# Mutations in a minibinder against a bacterial 2'-5' RNA ligase

The target is a bacterial 2'-5' RNA ligase, or possibly one domain of it: MPRRIFIGIKPDNYIIKNVQSMQEQLAFLPVHWVPIQNLHITLLPPWKPENYEKDLETFNALKIALPAVPLILKTVTFFKSKNILWAVGQKSEFLTPIIETLHTAFNRPEDGRKYLMHMTIAKHAASELNFPKVAVQWQFTPTGLTLFESVQTKKSTEYKTLSTISMT

The starting binder is an 84-residue minibinder: MSERIKEFARRFKELEKMGAGNVSMDDLLSLLNEIMEFIKETGSDKKFYNFVSQMKEQAEAAGDKENLMEIIQFAIKWLEKKNQ

A model of the two together, with the target as the first chain:
Amino acid sequence: MPRRIFIGIKPDNYIIKNVQSMQEQLAFLPVHWVPIQNLHITLLPPWKPENYEKDLETFNALKIALPAVPLILKTVTFFKSKNILWAVGQKSEFLTPIIETLHTAFNRPEDGRKYLMHMTIAKHAASELNFPKVAVQWQFTPTGLTLFESVQTKKSTEYKTLSTISMT
Amino acid sequence: MSERIKEFARRFKELEKMGAGNVSMDDLLSLLNEIMEFIKETGSDKKFYNFVSQMKEQAEAAGDKENLMEIIQFAIKWLEKKNQ
């Protein structure tokens, strides 16, 4: 059974509370709400490791020294090509070198597409949901990176924390 | 369904044809207020009403006509779907 792993940032409790409040406010929508324990911002997209233990060791050995800079999510919107609701952030220029470091460390090819910081809050929306843009001011300062495992069950996707490293 | 919902859609389509540069905030707010009154009269969906109301306030405070048009379209499409 191949493992599927990715690297991201967990939101803090402030963000979790705001997302939970919005999910409750929007409970009338015919969508599958992302469970609050699954909320994350992806930095390195999922891959299937050739050698999981080596990738775990690589992750734990990462040295990322960055100033404490907030991540800001500004808009909740509907992404029609994937039928998801997501919170989309303003550019955080300090993420670019982190993402490049991750791609190099794990030998993951970069695609030509510009990174868009986002957090998915709902999936499997009915097609052509004409959801208006919702302005938010959701910000937090990340304290670390998390290596996640994506585990598929018959009922749901779970994101298990495999390891966490500090960003200081 | 409902002649009232079809009337809202027709009126919104006319405002869309004028374009955001030509449509006034008052015209958009007037239509949205009528739609919200309809939601209140015919719906038991309090969360839907509250969301539309909150979005109207945000867009009005920002002077954002394009966001108001998105809100109106969302409300009409939602009402159309609920009446099928």
């Amino acid at each position: 059974m191949p493992r599927r792993i990715f690297i991201g940032i967990k939101p803090d409790n402030y963000i979790i509370k705001n997302v939970q409040s919005m999910q409750e406010q929007l409970a009338f929508l015919p969508v599958h709400w992302v469970p609050i324990q699954n909320l994350h911002i992806t930095l390195l997209p999922p891959w299937k490791p050739e050698n999981y233990e080596k990738d775990l060791e690589t992750f734990n050995a990462l040295k990322i020294a960055l100033p404490a800079v907030p991540l800001i999510l500004k808009t909740v919107t509907f992404f029609k090509s994937k039928n998801i609701l997501w919170a989309v952030g303003q550019k955080s220029e300090f993420l670019t070198p982190i993402i490049e470091t991750l791609h190099t460390a794990f030998n993951r090819p970069e695609d030509g597409r510009k990174y868009l910081m986002h957090m998915t809050i709902a999936k499997h929306a009915a097609s052509e949901l004409n959801f208006p843009k919702v302005a938010v001011q959701w910000q937090f300062t990340p304290t670390g990176l998390t290596l996640f495992e994506s585990v598929q069950t018959k009922k749901s996707t779970e994101y298990k924390t495999l390891s966490t490293i500090s960003m200081t | 369904m409902s002649e009232r919902i079809k009337e809202f859609a027709r009126r919104f389509k006319e405002l869309e044809k004028m374009g955001a540069g030509n449509v006034s905030m008052d015209d958009l707010l007037s239509l949205l207020n009528e739609i919200m009154e309809f939601i209140k009269e015919t719906g038991s969906d309090k969360k839907f009403y509250n969301f539309v109301s909150q979005m109207k306030e945000q867009a009005e405070a920002a002077g954002d006509k394009e966001n108001l048009m998105e809100i109106i379209q969302f409300a009409i499409k939602w009402l159309e779907k609920k009446n099928q």

All structures and binding effects described here are computed predictions, not measurements.

1. The first design combines F48R in helix 3 with K81V in helix 4, and is predicted to reduce affinity greatly. Arg48 still lies against target Phe28, as Phe48 did, while Val81 gives up a glancing contact with target Pro30. Binder Phe51 also separates from target Phe28 and Pro132. A charge beside an aromatic patch may be unfavorable, but neither mutation is isolated. The starting binder remains the current lead.

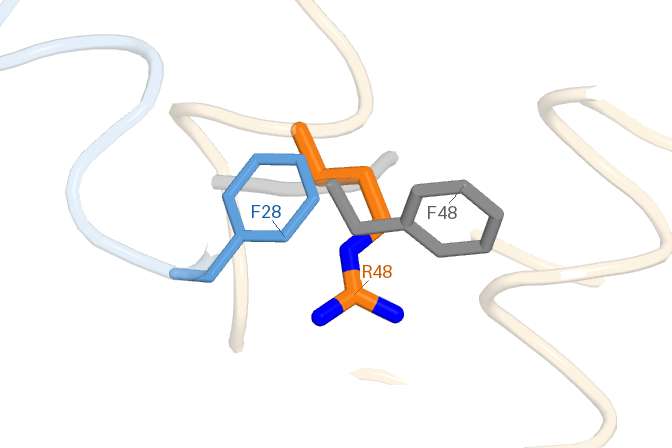
F48R is shown beside target Phe28, with the old side chain in gray, the new one in orange and the target in blue. Throughout, dashed lines are the polar contacts of just the one model drawn; the text follows the consensus of the predictions, so the two can differ.

2. Provided D45P and K81R are present, the binder's hold on the target is expected to tighten. Loop residue 45 loses a marginal contact with target Phe28, and residue 81 exchanges one with target Pro30 for another with Glu128. These faint contacts do not explain the gain, although proline may stiffen the loop. Both mutations are carried forward in the current lead.

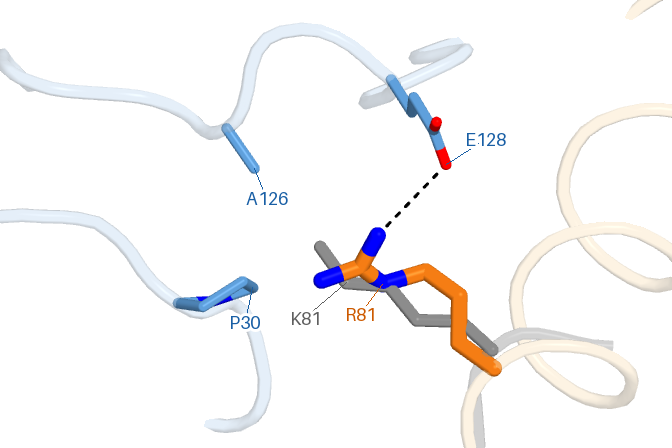
K81R is shown with target Pro30, Ala126 and Glu128.

3. Assuming the binder acquires F51H, the modelled complex is far less stable. Phe51, in helix 3, sits among target Leu26, Phe28, Phe131, Pro132 and Val134, whereas histidine reaches only Leu26 and Phe28. Binder Asn67 and Glu70 also lose their hydrogen bonds to the backbone of target Lys133. The smaller, more polar ring probably suits this hydrophobic pocket poorly, and it is not adopted.

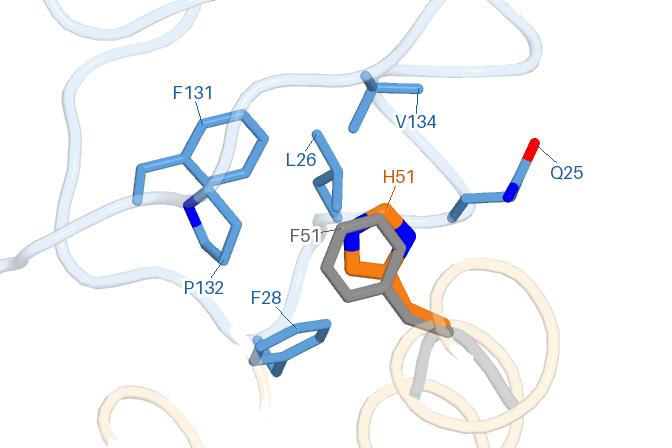
F51H is shown among target Gln25, Leu26, Phe28, Phe131, Pro132 and Val134.

4. Carrying E70W, the binder is predicted to attach much less firmly. Glu70, in helix 4, rests against target Pro132 and Lys133 and hydrogen-bonds to the latter's backbone. Tryptophan preserves the packing but not the bond, and new contacts from binder Gln73 to target Asn130 and binder Phe74 to target Leu129 do not compensate. This suggests that a hydrogen-bond acceptor matters more here than bulk. Glu70 stays.

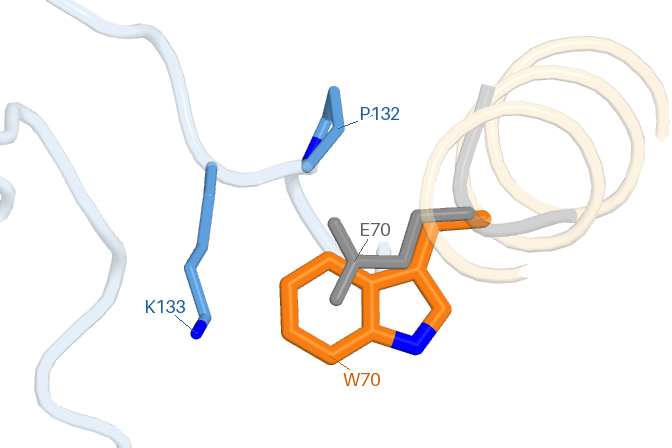
E70W is shown against target Pro132 and Lys133.

5. For the binder in complex with the target, F48M is computed to be roughly affinity-neutral. Methionine takes over the contact that phenylalanine makes with target Phe28, so a flexible hydrophobic chain appears to be an adequate substitute in this setting. With nothing gained, the current lead keeps Phe48.

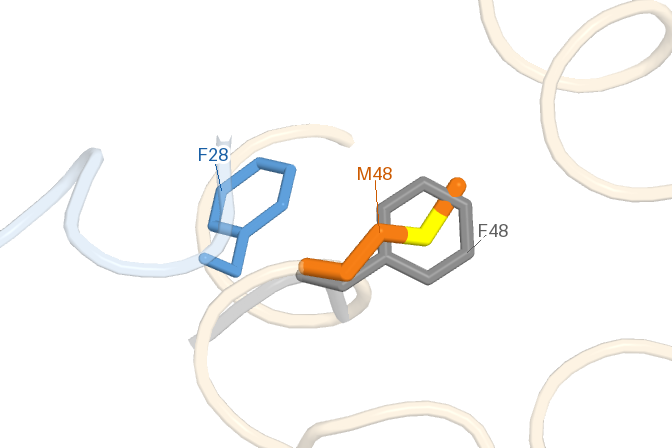
F48M is shown beside target Phe28.

6. With F51Y present, the binder's predicted hold loosens sharply. Tyrosine retains most of the pocket contacts but loses target Phe131. The hydrogen bonds from binder Gln54 to target Gln25 and from binder Glu70 to target Lys133 also disappear. The added hydroxyl may be hard to bury, and together with F51H this points to a pocket that disfavors polar rings. Phe51 is retained.

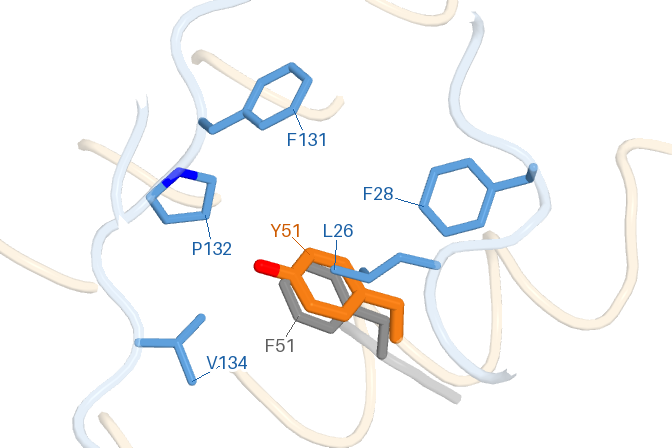
F51Y is shown among target Leu26, Phe28, Phe131, Pro132 and Val134.

7. If the binder acquires both F48M and E70Q, the complex is expected to be less stable. Met48 still meets target Phe28. Gln70 stays against target Pro132 but neither packs against Lys133 nor bonds to its backbone, and binder Gln54 loses its bond to target Gln25. Since F48M alone is about neutral in this background, E70Q is the likelier cause, perhaps because an amide accepts hydrogen bonds less strongly than a carboxylate. Neither mutation is kept.

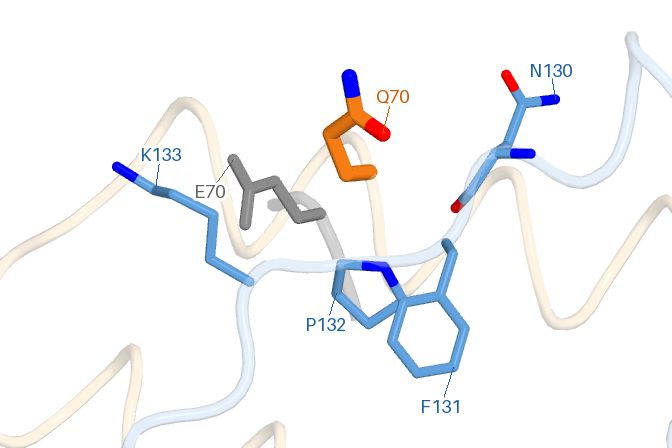
E70Q is shown with target Asn130, Phe131, Pro132 and Lys133.

8. Bearing F74V, the binder attaches far less firmly in the prediction. From helix 4, Phe74 spans target Phe28, Leu29, Asn130, Phe131 and Pro132, while valine touches only Phe28 and Asn130. Binder Phe51 also loses target Phe28 and Phe131. The short, branched side chain probably leaves the hydrophobic center of the interface underfilled, and the current lead is unchanged.

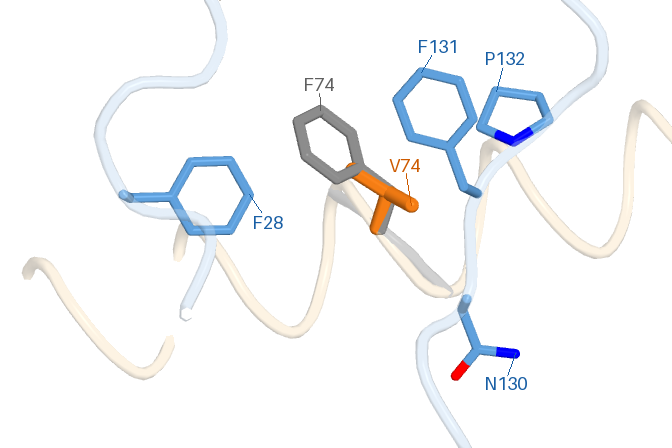
F74V is shown with target Phe28, Asn130, Phe131 and Pro132, the old binder being superimposed on the new pose.

9. The K77R mutation in helix 4 is predicted to leave affinity about the same. Arginine lies against target Asn130 just as lysine does, which is consistent with an exchange between long, positively charged side chains. Lys77 remains in the current lead.

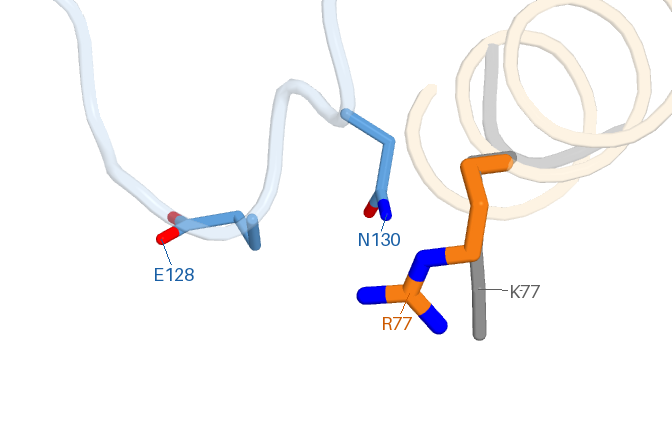
K77R is shown near target Glu128 and Asn130.

10. Provided K82F is present, the binder's modelled hold tightens. Lys82, near the end of helix 4, has no lasting contact with the target, whereas phenylalanine reaches target Phe28. Binder Pro45 now meets that ring too, binder Trp78 shifts from it to target Leu29, and binder Lys77 gains a hydrogen bond to the backbone of target Glu128. The benefit plausibly comes from enclosing target Phe28 more fully in nonpolar groups. K82F joins the current lead.

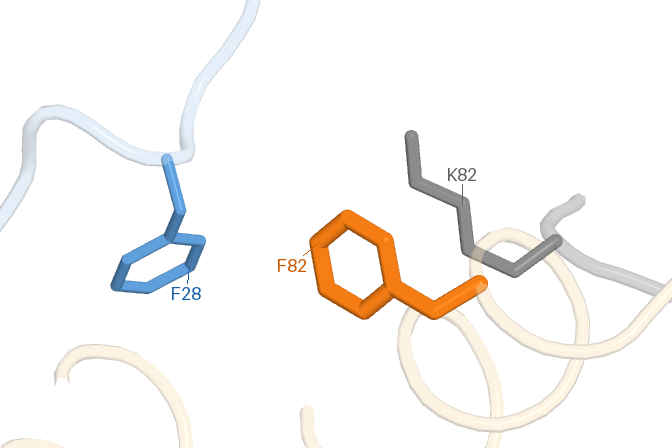
K82F is shown beside target Phe28.

11. Assuming the binder now acquires F48M, the complex is predicted to be far less stable. Methionine again touches target Phe28, and binder Phe51 adds a contact with target Gln25, so the contacts offer no clear explanation. The same mutation is about neutral in design 5, which differs only in lacking K82F. Closer packing around target Phe28 may therefore have made the shape of binder residue 48 more important. Phe48 is kept.

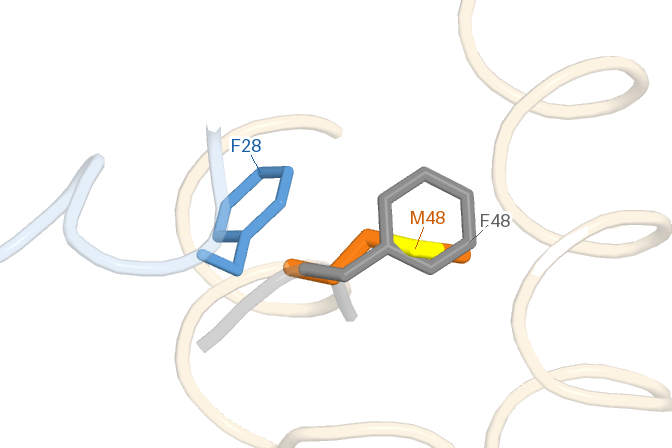
F48M is shown next to target Phe28.

12. Carrying F48V and N67R, the binder is expected to attach much less firmly. Val48 maintains contact with target Phe28, but Arg67, in helix 4, only grazes target Lys133, where asparagine bonds to the backbone. Binder Pro45, Ile71 and Phe74 lose target Phe28, Pro132 and Asn130, respectively. The smaller hydrophobic side chain, the missing bond or both could be responsible, and the pair is discarded.

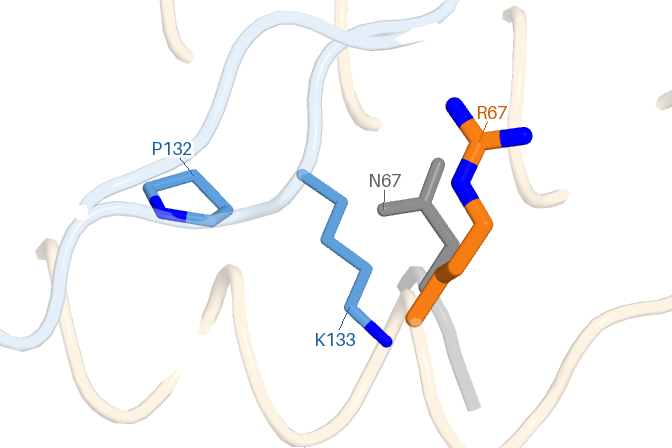
N67R is shown with target Pro132 and Lys133.

13. For the bound minibinder, A62G is computed to be an essentially affinity-neutral change. Neither alanine nor glycine at this helix 3 position makes persistent contact with the target. Glycine tends to destabilize helices, but no clear cost is apparent here. The current lead keeps Ala62.

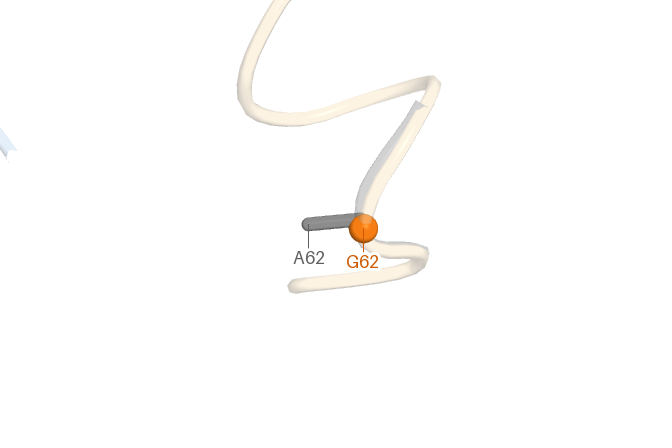
A62G is shown with no target residue near enough to be drawn.

14. When F12Y and F48M are both present, the binder's hold is predicted to loosen. Residue 12, in helix 1, does not engage the target in either form, and Met48 stays against target Phe28. F48M alone is already unfavorable in this background and could account for the loss. The contacts do not show why the loss is milder than in design 11. Neither mutation is carried forward.

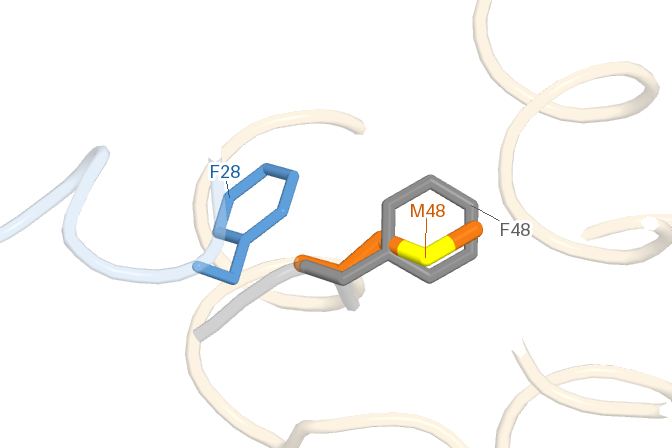
F48M is shown with target Phe28.

15. Should the binder acquire E37A and Q73L, the modelled complex is about as stable as before. Residue 37, in helix 2, stays out of the interface, and residue 73, in helix 4, only brushes target Asn130 before and after. Binder Lys77 loses its bond to the backbone of target Glu128, which suggests that this bond contributes little. The current lead stands.

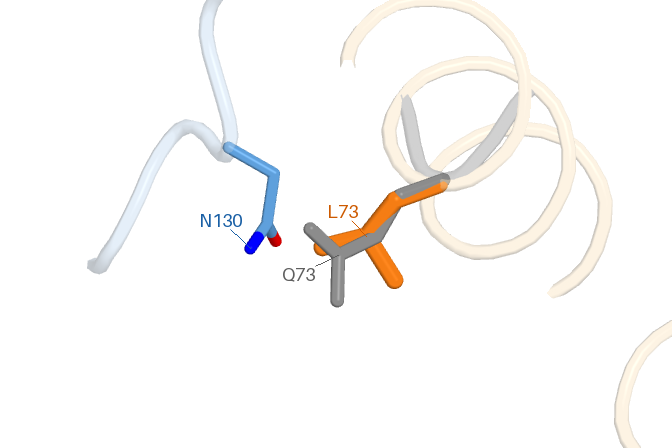
Q73L is shown near target Asn130.

16. With E7D and N67L, the binder is computed to attach less firmly. Residue 7, in helix 1, has no stable target contact either way. Leu67 skims target Pro132 and Lys133, but its side chain cannot reproduce the bond from asparagine to the Lys133 backbone. As in design 12, loss of that bond is a plausible contributor, although neither design isolates it. Both mutations are set aside.

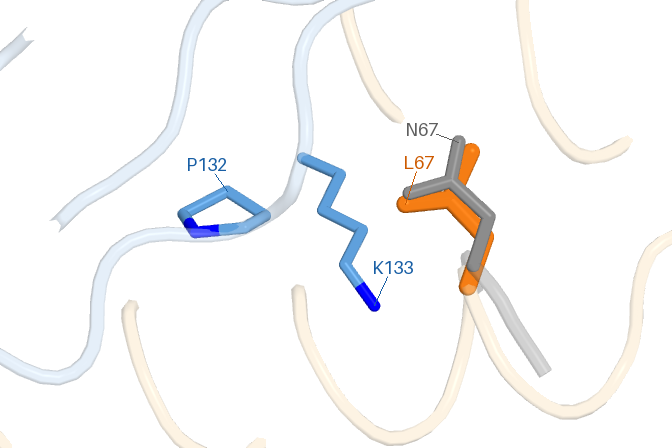
N67L is shown beside target Pro132 and Lys133.

17. In the complex, Q58K is predicted to be an affinity-reducing change. In the current lead, Gln58 of helix 3 hydrogen-bonds to the backbone of target Ala135, which lysine scarcely reaches. Binder Arg81 gains a salt bridge with target Glu128, but binder Lys77 loses its bond to that residue, and binder Phe74 and Trp78 change packing partners. An amide, which can both donate and accept hydrogen bonds, probably suits this backbone better. Gln58 is retained.

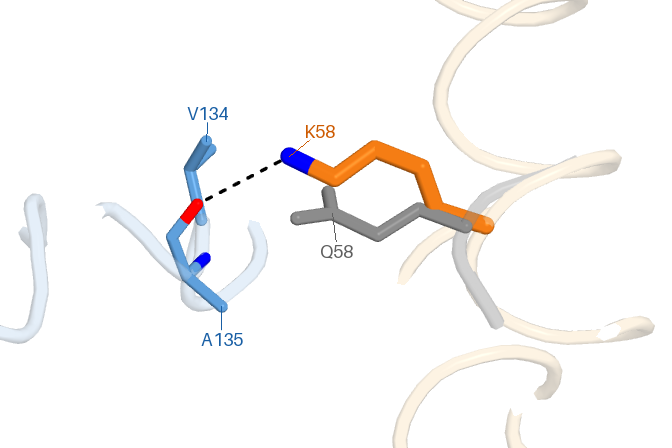
Q58K is shown with target Val134 and Ala135.

18. Provided F48M and W78Q are present, the binder's hold is expected to loosen greatly. Trp78, in helix 4, covers target Leu29, Pro30 and Leu129 and bonds to the Leu129 backbone. Gln78 sustains none of this, Met48 loses target Phe28, and binder Lys77 releases target Glu128. Removing the broad indole ring is probably costly, but F48M alone produces a large predicted loss, so the share of W78Q is unknown. Neither is adopted.

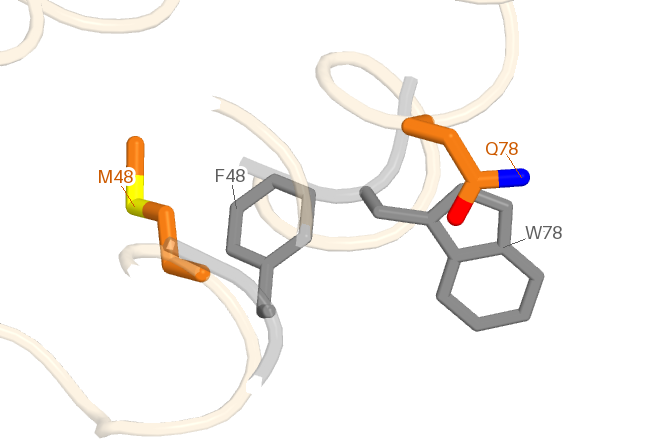
W78Q and F48M are shown with the old binder superimposed on the new pose and no target residue near enough to be drawn.

The best design overall by prediction is design 10, which carries D45P, K81R and K82F: MSERIKEFARRFKELEKMGAGNVSMDDLLSLLNEIMEFIKETGSPKKFYNFVSQMKEQAEAAGDKENLMEIIQFAIKWLERFNQ

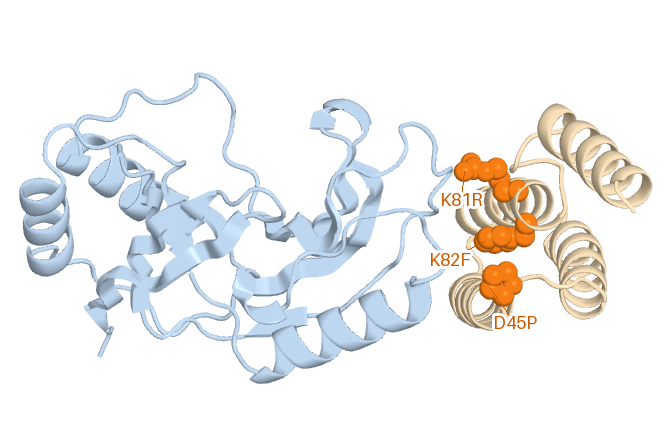
The whole final complex is shown with the target in pale blue, the binder in pale orange and the side chains that differ from the start as orange spheres.

The predictions favor a binder whose helices 3 and 4 present an aromatic face to the hydrophobic patch around target Leu26, Phe28, Phe131, Pro132 and Val134. Binder Phe51 and Phe74 form its center. Binder Phe48 and Phe82, with Pro45, surround target Phe28, and binder Trp78 covers the neighboring loops, although its contribution is not tested alone.

Around this core, the predictions favor polar side chains that hydrogen-bond to the target backbone: binder Glu70 and probably Asn67 to target Lys133, and binder Gln58 to target Ala135. They disfavor polar rings at binder position 51, a small side chain at 74, replacement of Phe48 once Phe82 is present, and mutations at 58, 67 or 70 that give up a backbone hydrogen bond, even when new contacts appear elsewhere.